Engineer: A lone tryptophan sits on a helix in this site, beside a strand rich in glutamate and threonine. The target is a RimJ/RimL family protein N-acetyltransferase from Actinocorallia.

Target sequence: MRGVDPIEHTEITAGLWHLRPPREAEAGDLLALAEDPDTVRWSPPLPSTEEGAAAWVRTQAEWDGRVTFSILESSTERWAGHVTVTGLEGPEPVVLCRVAPWARGRGAATTAVRCLSGWVTAILGTPRLTLVHAPADLAACHVATKTGYPLTSTTPTTHLHARTP

Starting minibinder: MEIIEGIIYLSNGKKIKAKFPADATYKELLEKVVDEVVEQIDDEEEKKELEAKFFEDMIVTITRVGGKLIIKISELER

Modelled complex:
């Protein structure tokens, strides 16, 4: 995928929300999110120690088959969550978005997924993006629908949405 | 003072070439991008409309690549 011009840095401003590469100072915010019951219920596990969180943030800042943006409230720069795409080297990259409780219900996830999707498609040329969620995760379903990821398959435990350019 | 060259791509296909301070913060870059876009508009009512919706309805992507800035401006869908 790479081999032309290396991308040095990207930031995206979209109204109330700002996306930029993760910074190690955000490890504390990640730990707090890891303890949130809804985050635990609906998303893959996050690290539970300071050392693990710091290492995780450093890993997320490396664009090696993945791209991760921290989501910030534009006016305060308060950390609101993150959005990531993984598996960029494969046929079905997966988008995941986690929003901190204080920022929920304010369009953060929809905005972040839309921005990441557009950027990855336009800049990296990714032909297909996916988003998966448990059937009962209605918030994730709503986000997928609003961001152009129509439902493409279901199992008793998983709904898969996919977006093509 | 060092500069970095950039191109601003508007949703209507128009391009604006501009120079930015190489050491500018993201906020400073964003402010200059807005100024460059607004400066292209002759009609005062159109200018006011863009300024009003710029911070609420616009997506501004600033990418540093190959020693230059690539800036894309599009509308946030509702």
């Amino acid at each position: 995928m790479r081999g032309v011009d290396p991308i040095e840095h990207t930031e995206i401003t979209a109204g109330l929300w700002h996306l930029r590469p993760p910074r190690e100072a955000e490890a504390g915010d990640l730990l707090a999110l890891a303890e949130d019951p809804d985050t635990v219920r609906w998303s893959p596990p996050l690290p539970s120690t300071e050392e693990g969180a710091a290492a995780w943030v450093r890993t997320q800042a490396e664009w090696d088959g993945r791209v991760t943006f921290s989501i910030l409230e534009s006016s305060t720069e308060r950390w609101a969550g993150h959005v990531t795409v993984t598996g960029l080297e494969g046929p079905e990259p997966v988008v995941l978005c986690r929003v901190a409780p204080w920022a929920r219900g304010r369009g953060a996830a929809t905005t972040a997924v839309r921005c990441l999707s557009g950027w990855v498609t336009a800049i990296l040329g990714t032909p297909r993006l996916t988003l998966v969620h448990a059937p009962a995760d209605l918030a994730a379903c709503h986000v997928a629908t609003k961001t152009g990821y129509p439902l493409t398959s279901t199992t008793p435990t998983t709904h898969l949405h996919a977006r093509t350019p | 003072m060092e500069i970095i060259e950039g191109i601003i791509y508007l949703s209507n296909g128009k391009k604006i070439k501009a120079k930015f301070p190489a050491d500018a913060t993201y906020k400073e870059l964003l402010e200059k991008v807005v100024d460059e876009v607004v400066e292209q508009i002759d009609d005062e009512e159109e200018k006011k409309e863009l300024e009003a919706k710029f911070f609420e309805d616009m997506i501004v992507t600033i990418t540093r690549v190959g020693g230059k800035l690539i800036i894309k401006i599009s509308e946030l869908e509702r």

How do they meet?

Analyst: All the structures and binding effects here are predictions, and none is a measurement. The binder's third strand pairs with the target's strand, its V60, I62 and R64 making backbone hydrogen bonds to target T13, E11, H9 and E8. From the binder's first helix, Y26 lies against target E11, T13 and H18. This design is the initial reference, and any mutant that beats the reference replaces it.

Engineer: What happens with R64Y, K72R and E77F in the binder?

Analyst: Computed binding goes down sharply. Y64 loses arginine's backbone bonds to target E8 and H9, and neighbouring V65 leaves target D5 and I7. R72 gains packing against target A122 and I123, while F77, like the glutamate, only grazes target R114. Loosening the end of the paired strand probably outweighs the gains.

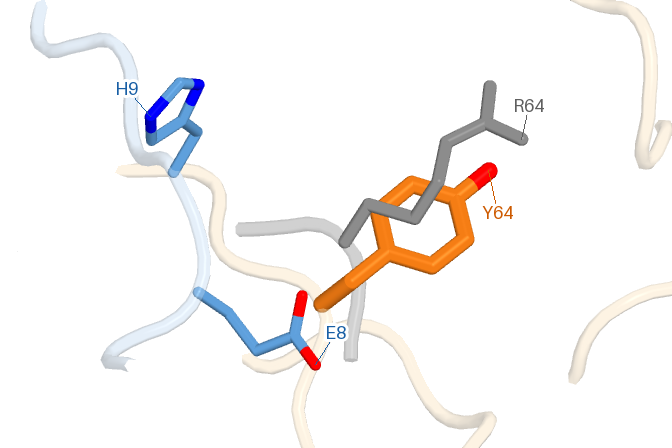
R64Y near target E8 and H9, with the old side chain gray, the new one orange and target residues blue. Here and below, any dashes link polar atoms that lie close in one sampled model; a bond that most other predictions lack is treated as absent in the text.

Engineer: And V60L, G67A and E77D?

Analyst: That mutant is far inferior by the score. Binder V60 and G67 had backbone bonds to target T13 and E8, respectively, but the mutant cannot be placed reliably. Leucine might crowd the strand, or alanine restrict the loop, though there are no new contacts to judge by.

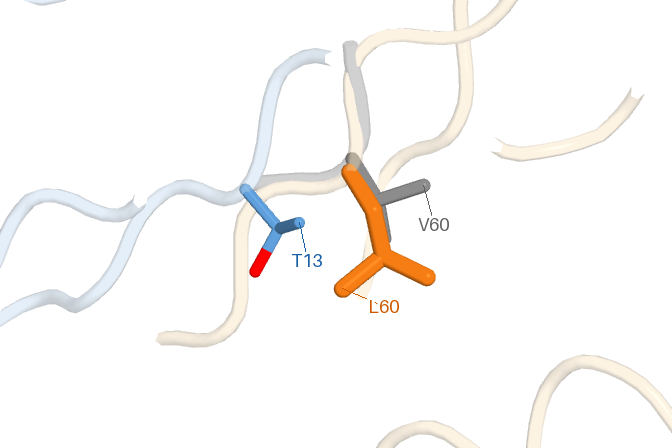
V60L with target T13.

Engineer: What about K27R alone, in the first helix?

Analyst: Computed binding is about unchanged, so the reference stays. The lysine had no consistent partner, and the arginine merely brushes the target's S74. Exchanging positive side chains at this margin seems to matter little.

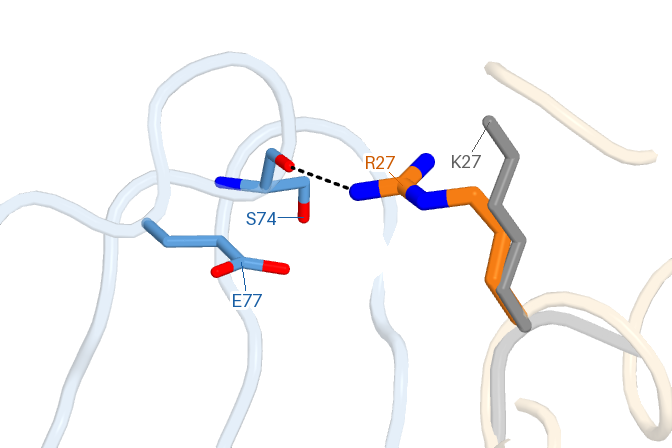
K27R with the target's S74 and E77.

Engineer: How do L30F, E56Q and R64E fare?

Analyst: The mutant is predicted to bind more weakly. F30 rests on target T13 as leucine did, and Q56 scarcely reaches target G15. E64 keeps the backbone pairing but puts a negative charge beside target E8. Repulsion is a plausible cost, despite a new hydrogen bond from binder T63 to the target's tryptophan, W119.

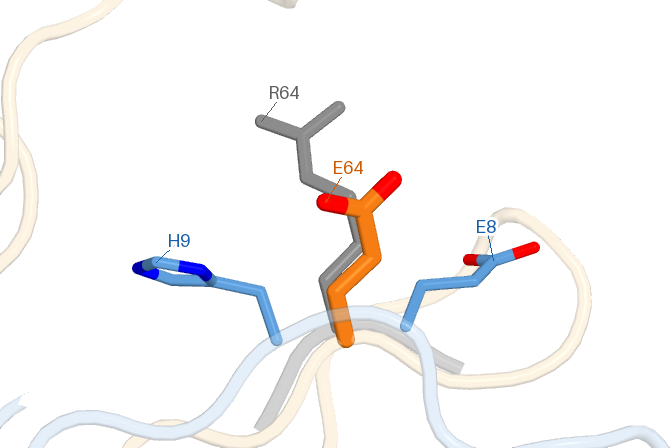
R64E with target E8 and H9.

Engineer: Suppose the mutations are Y26R, R64W and G67L.

Analyst: Computed binding goes down a long way, and the binder shifts. R26 gives up tyrosine's contacts with target E11 and T13, bonding instead to the target's S74 backbone and forming a salt bridge with its E77. W64 and L67 lose the backbone bonds to target E8, and binder V65 comes off target D5 and I7. The new polar contacts apparently cannot replace that hold along the strand.

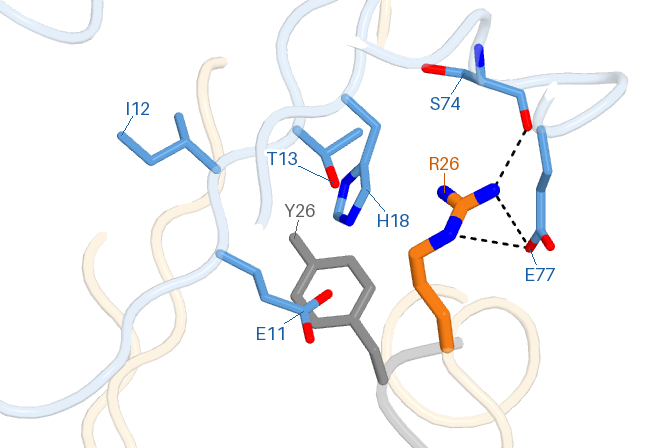
Y26R with target E11, T13, H18, S74 and E77.

Engineer: What do I59Y, T61V and I62Q do in the third strand?

Analyst: They leave the mutant inferior by the score. Y59 adds packing on target I12, which V61 now hardly meets, and Q62 adds a backbone hydrogen bond to target T10. But the binder shifts, and its Y26 and T63 lose their hydrogen bonds to target T13 and T10. That displacement may be the cost, though no single mutation can be blamed.

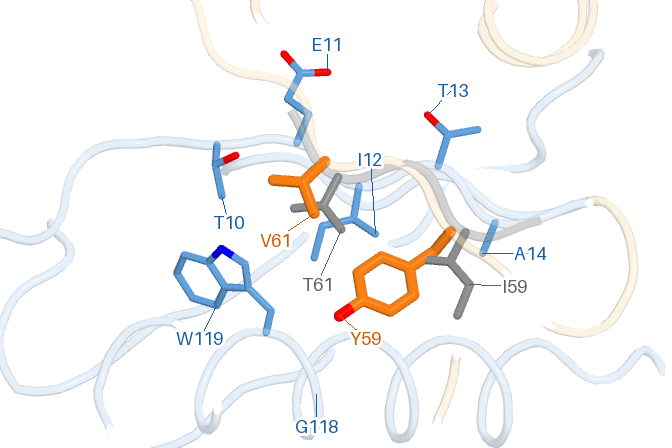
I59Y and T61V with target T10 through A14, G118 and W119.

Engineer: And L30M, F55I and R64N?

Analyst: This mutant is predicted to bind more weakly. M30 makes less contact with target T13 than leucine did, while position 55 still only skims target G15. N64 preserves the backbone pairing but no longer lies against target E8, and binder V65 loses target I7. Pairing alone seems insufficient when the surrounding packing thins.

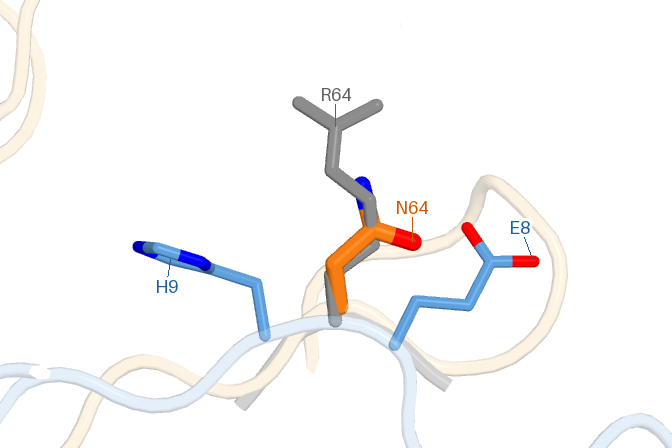
R64N with target E8 and H9.

Engineer: What comes of E56R, V60E and E77D?

Analyst: Computed binding goes down steeply, with the binder in a different orientation. E60 loses valine's backbone bond to target T13, and neither R56 nor D77 has a lasting partner. Valine favors strands, so replacing it with a charged residue may undermine the pairing, although the mutations aren't separated.

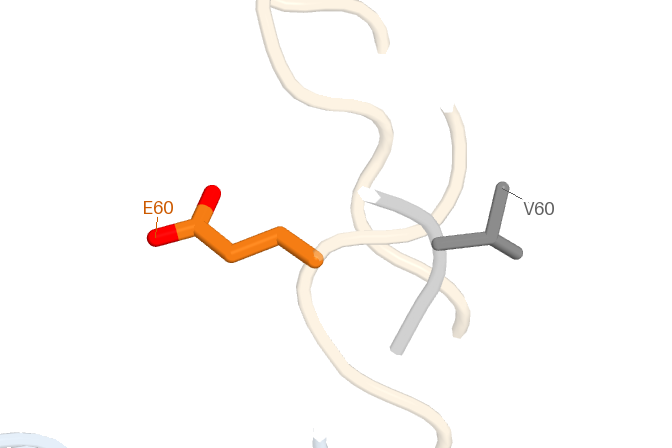
V60E, with the old binder laid onto the new pose.

Engineer: How about T61A, V65I and E75P?

Analyst: That mutant is predicted to bind more tightly and becomes the reference, carrying all three mutations forward. A61 still meets target I12, I65 still covers target D5 and I7, and position 75 remains without a regular contact. Elsewhere, binder T63 gains a hydrogen bond to target W119, and binder I70 settles against target I123. A smaller residue at 61 might let the sheet approach the target helix, but the credit belongs to the set.

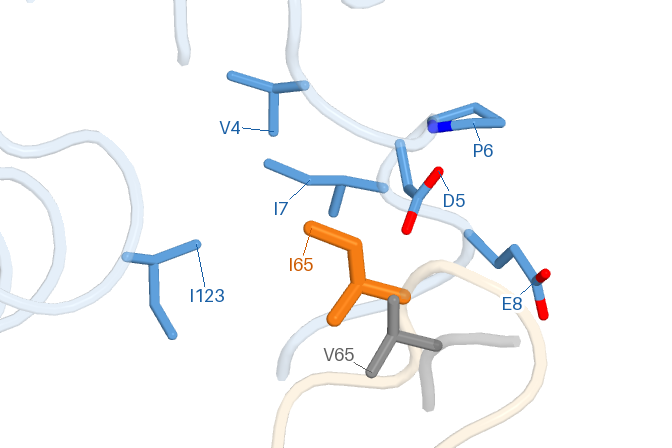
V65I with target V4 through E8 and I123.

Engineer: On that reference, what do R64K, K68R and S74E give?

Analyst: Computed binding goes down. K64 keeps the backbone pairing and the salt bridge to target E8 that arginine makes in this reference. Neither R68 nor E74 engages the target. Binder G67 loses its bond to target E8, and binder I70 leaves target I123, but the contacts at the mutated positions don't explain why.

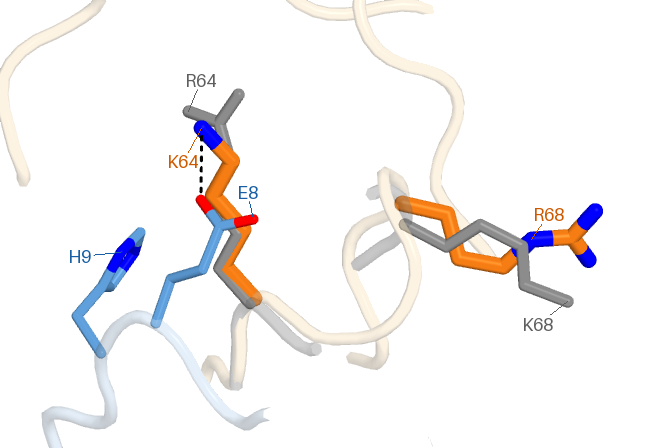
R64K and K68R with target E8 and H9.

Engineer: And K72L alone, in the fourth strand?

Analyst: It is superior by the score, so L72 joins the reference. The lysine lay against target A122, whereas leucine meets target I123. This mutation stands alone and earns the credit. Both target residues are nonpolar, so leucine probably suits the patch by covering it without bringing a charge along.

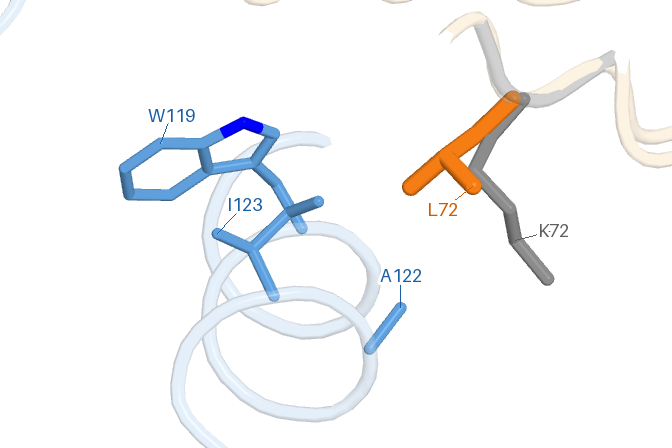
K72L with target W119, A122 and I123.

Engineer: What does T63L do?

Analyst: The mutant is predicted to bind far more weakly. Threonine hydrogen-bonded to target T10 and W119, linking the target's strand and helix, and with leucine no dependable arrangement emerges. Leucine is bulkier and has no hydroxyl, so lost bonding, crowding or both could be responsible.

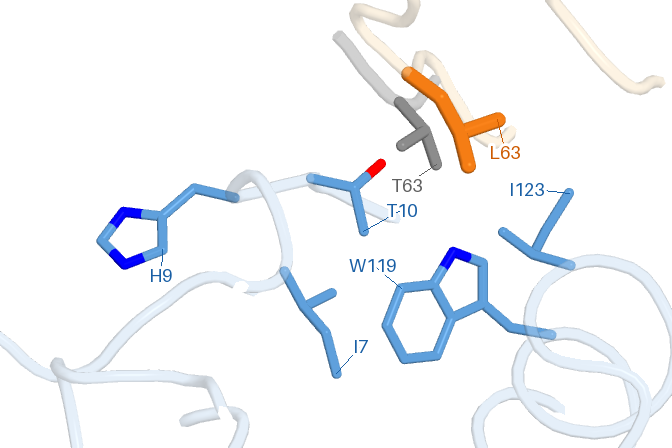
T63L with target I7, H9, T10, W119 and I123.

Engineer: What about F55L, A61V and T63H?

Analyst: By the score, that is far inferior. L55 retains a backbone bond to target G15, and V61 stays against target I12. H63 bonds to target T10 and reaches I123 but loses W119, while binder R64 loses its salt bridge. Together with T63L, this suggests that 63 needs to be small as well as polar, though the other mutations may contribute.

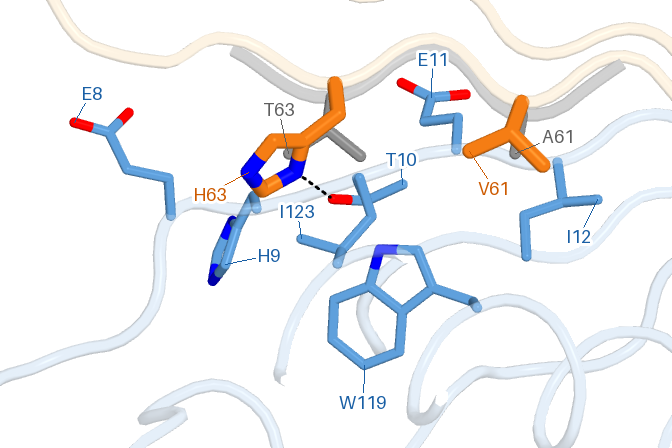
T63H and A61V with target E8 through I12, W119 and I123.

Engineer: And the binder's S74E by itself?

Analyst: Computed binding holds about level, and the reference keeps serine. Neither residue has a persistent target contact, although binder P75 and L76 gain backbone bonds to target R114. This hints that the earlier decline involving S74E came from R64K or K68R, with the caveat that the reference has since changed.

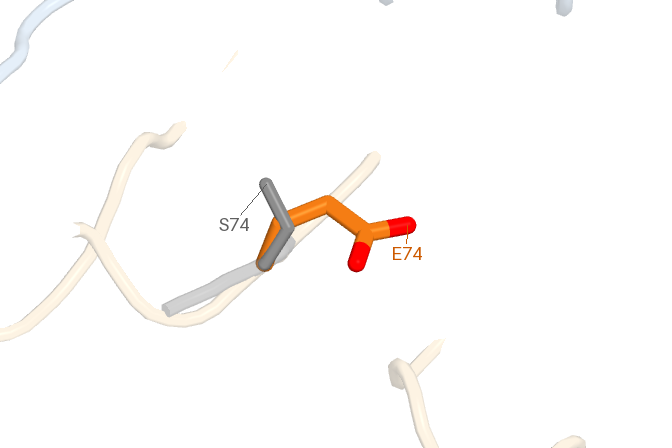
S74E on the binder.

Engineer: How do Y26M, R64E and L76M turn out?

Analyst: Computed binding goes down greatly. M26 still touches target E11 and H18 but lacks tyrosine's hydrogen bond to T13, and M76 stays on target A14. E64 loses the salt bridge and backbone pairing, binder I65 slips from target D5 and I7 to E8, and binder T63 loses target W119. The earlier R64E mutant kept its pairing, so repulsion is probably only part of the cause.

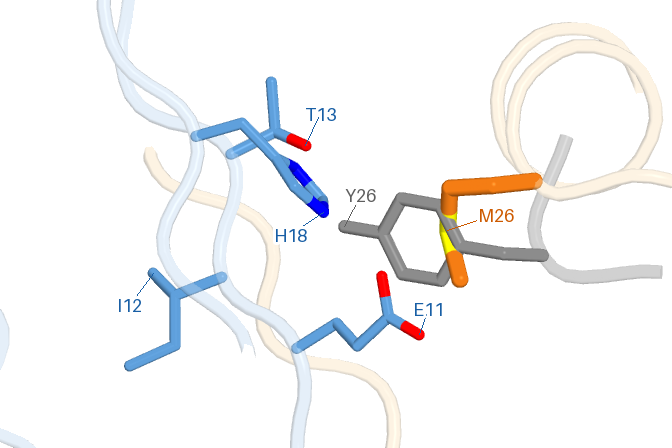
Y26M with target E11, I12, T13 and H18.

Engineer: Which design is best overall?

Analyst: The one carrying T61A, V65I, K72L and E75P. It is predicted to bind far more tightly than the start, and its interface is modelled with confidence.

Final sequence: MEIIEGIIYLSNGKKIKAKFPADATYKELLEKVVDEVVEQIDDEEEKKELEAKFFEDMIVAITRIGGKLIILISPLER

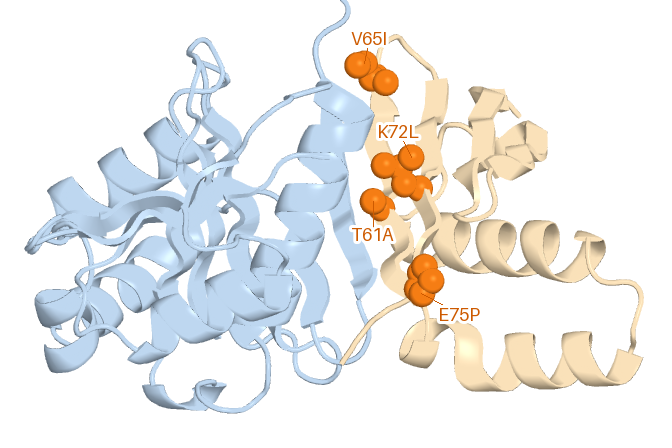
The whole final complex, with the target pale blue, the binder pale orange and side chains that differ from the start as orange spheres.

Engineer: So what does this target want from a binder?

Analyst: The predictions favor a strand that pairs with target E8 through T13, using the backbone of binder V60, I62 and R64. Along it, they favor threonine at 63 to bond with target T10 and W119, and arginine at 64 beside the negative target E8. Tyrosine at binder 26 supplies both a ring for packing and a hydrogen bond to target T13.

Around that core they favor nonpolar side chains: binder I59 against target A14 and C115, a small A61 against target I12, I65 over target D5 through I7, and I70 and L72 against target I123. Single mutations support the choices at 63 and 72, while the rest are inferred from contacts and combined mutations.

They disfavor larger residues at 63 and, less certainly, negative charge at 60 or 64 and the loss of Y26. New contacts at the edges do not appear to repay disturbing the paired strand.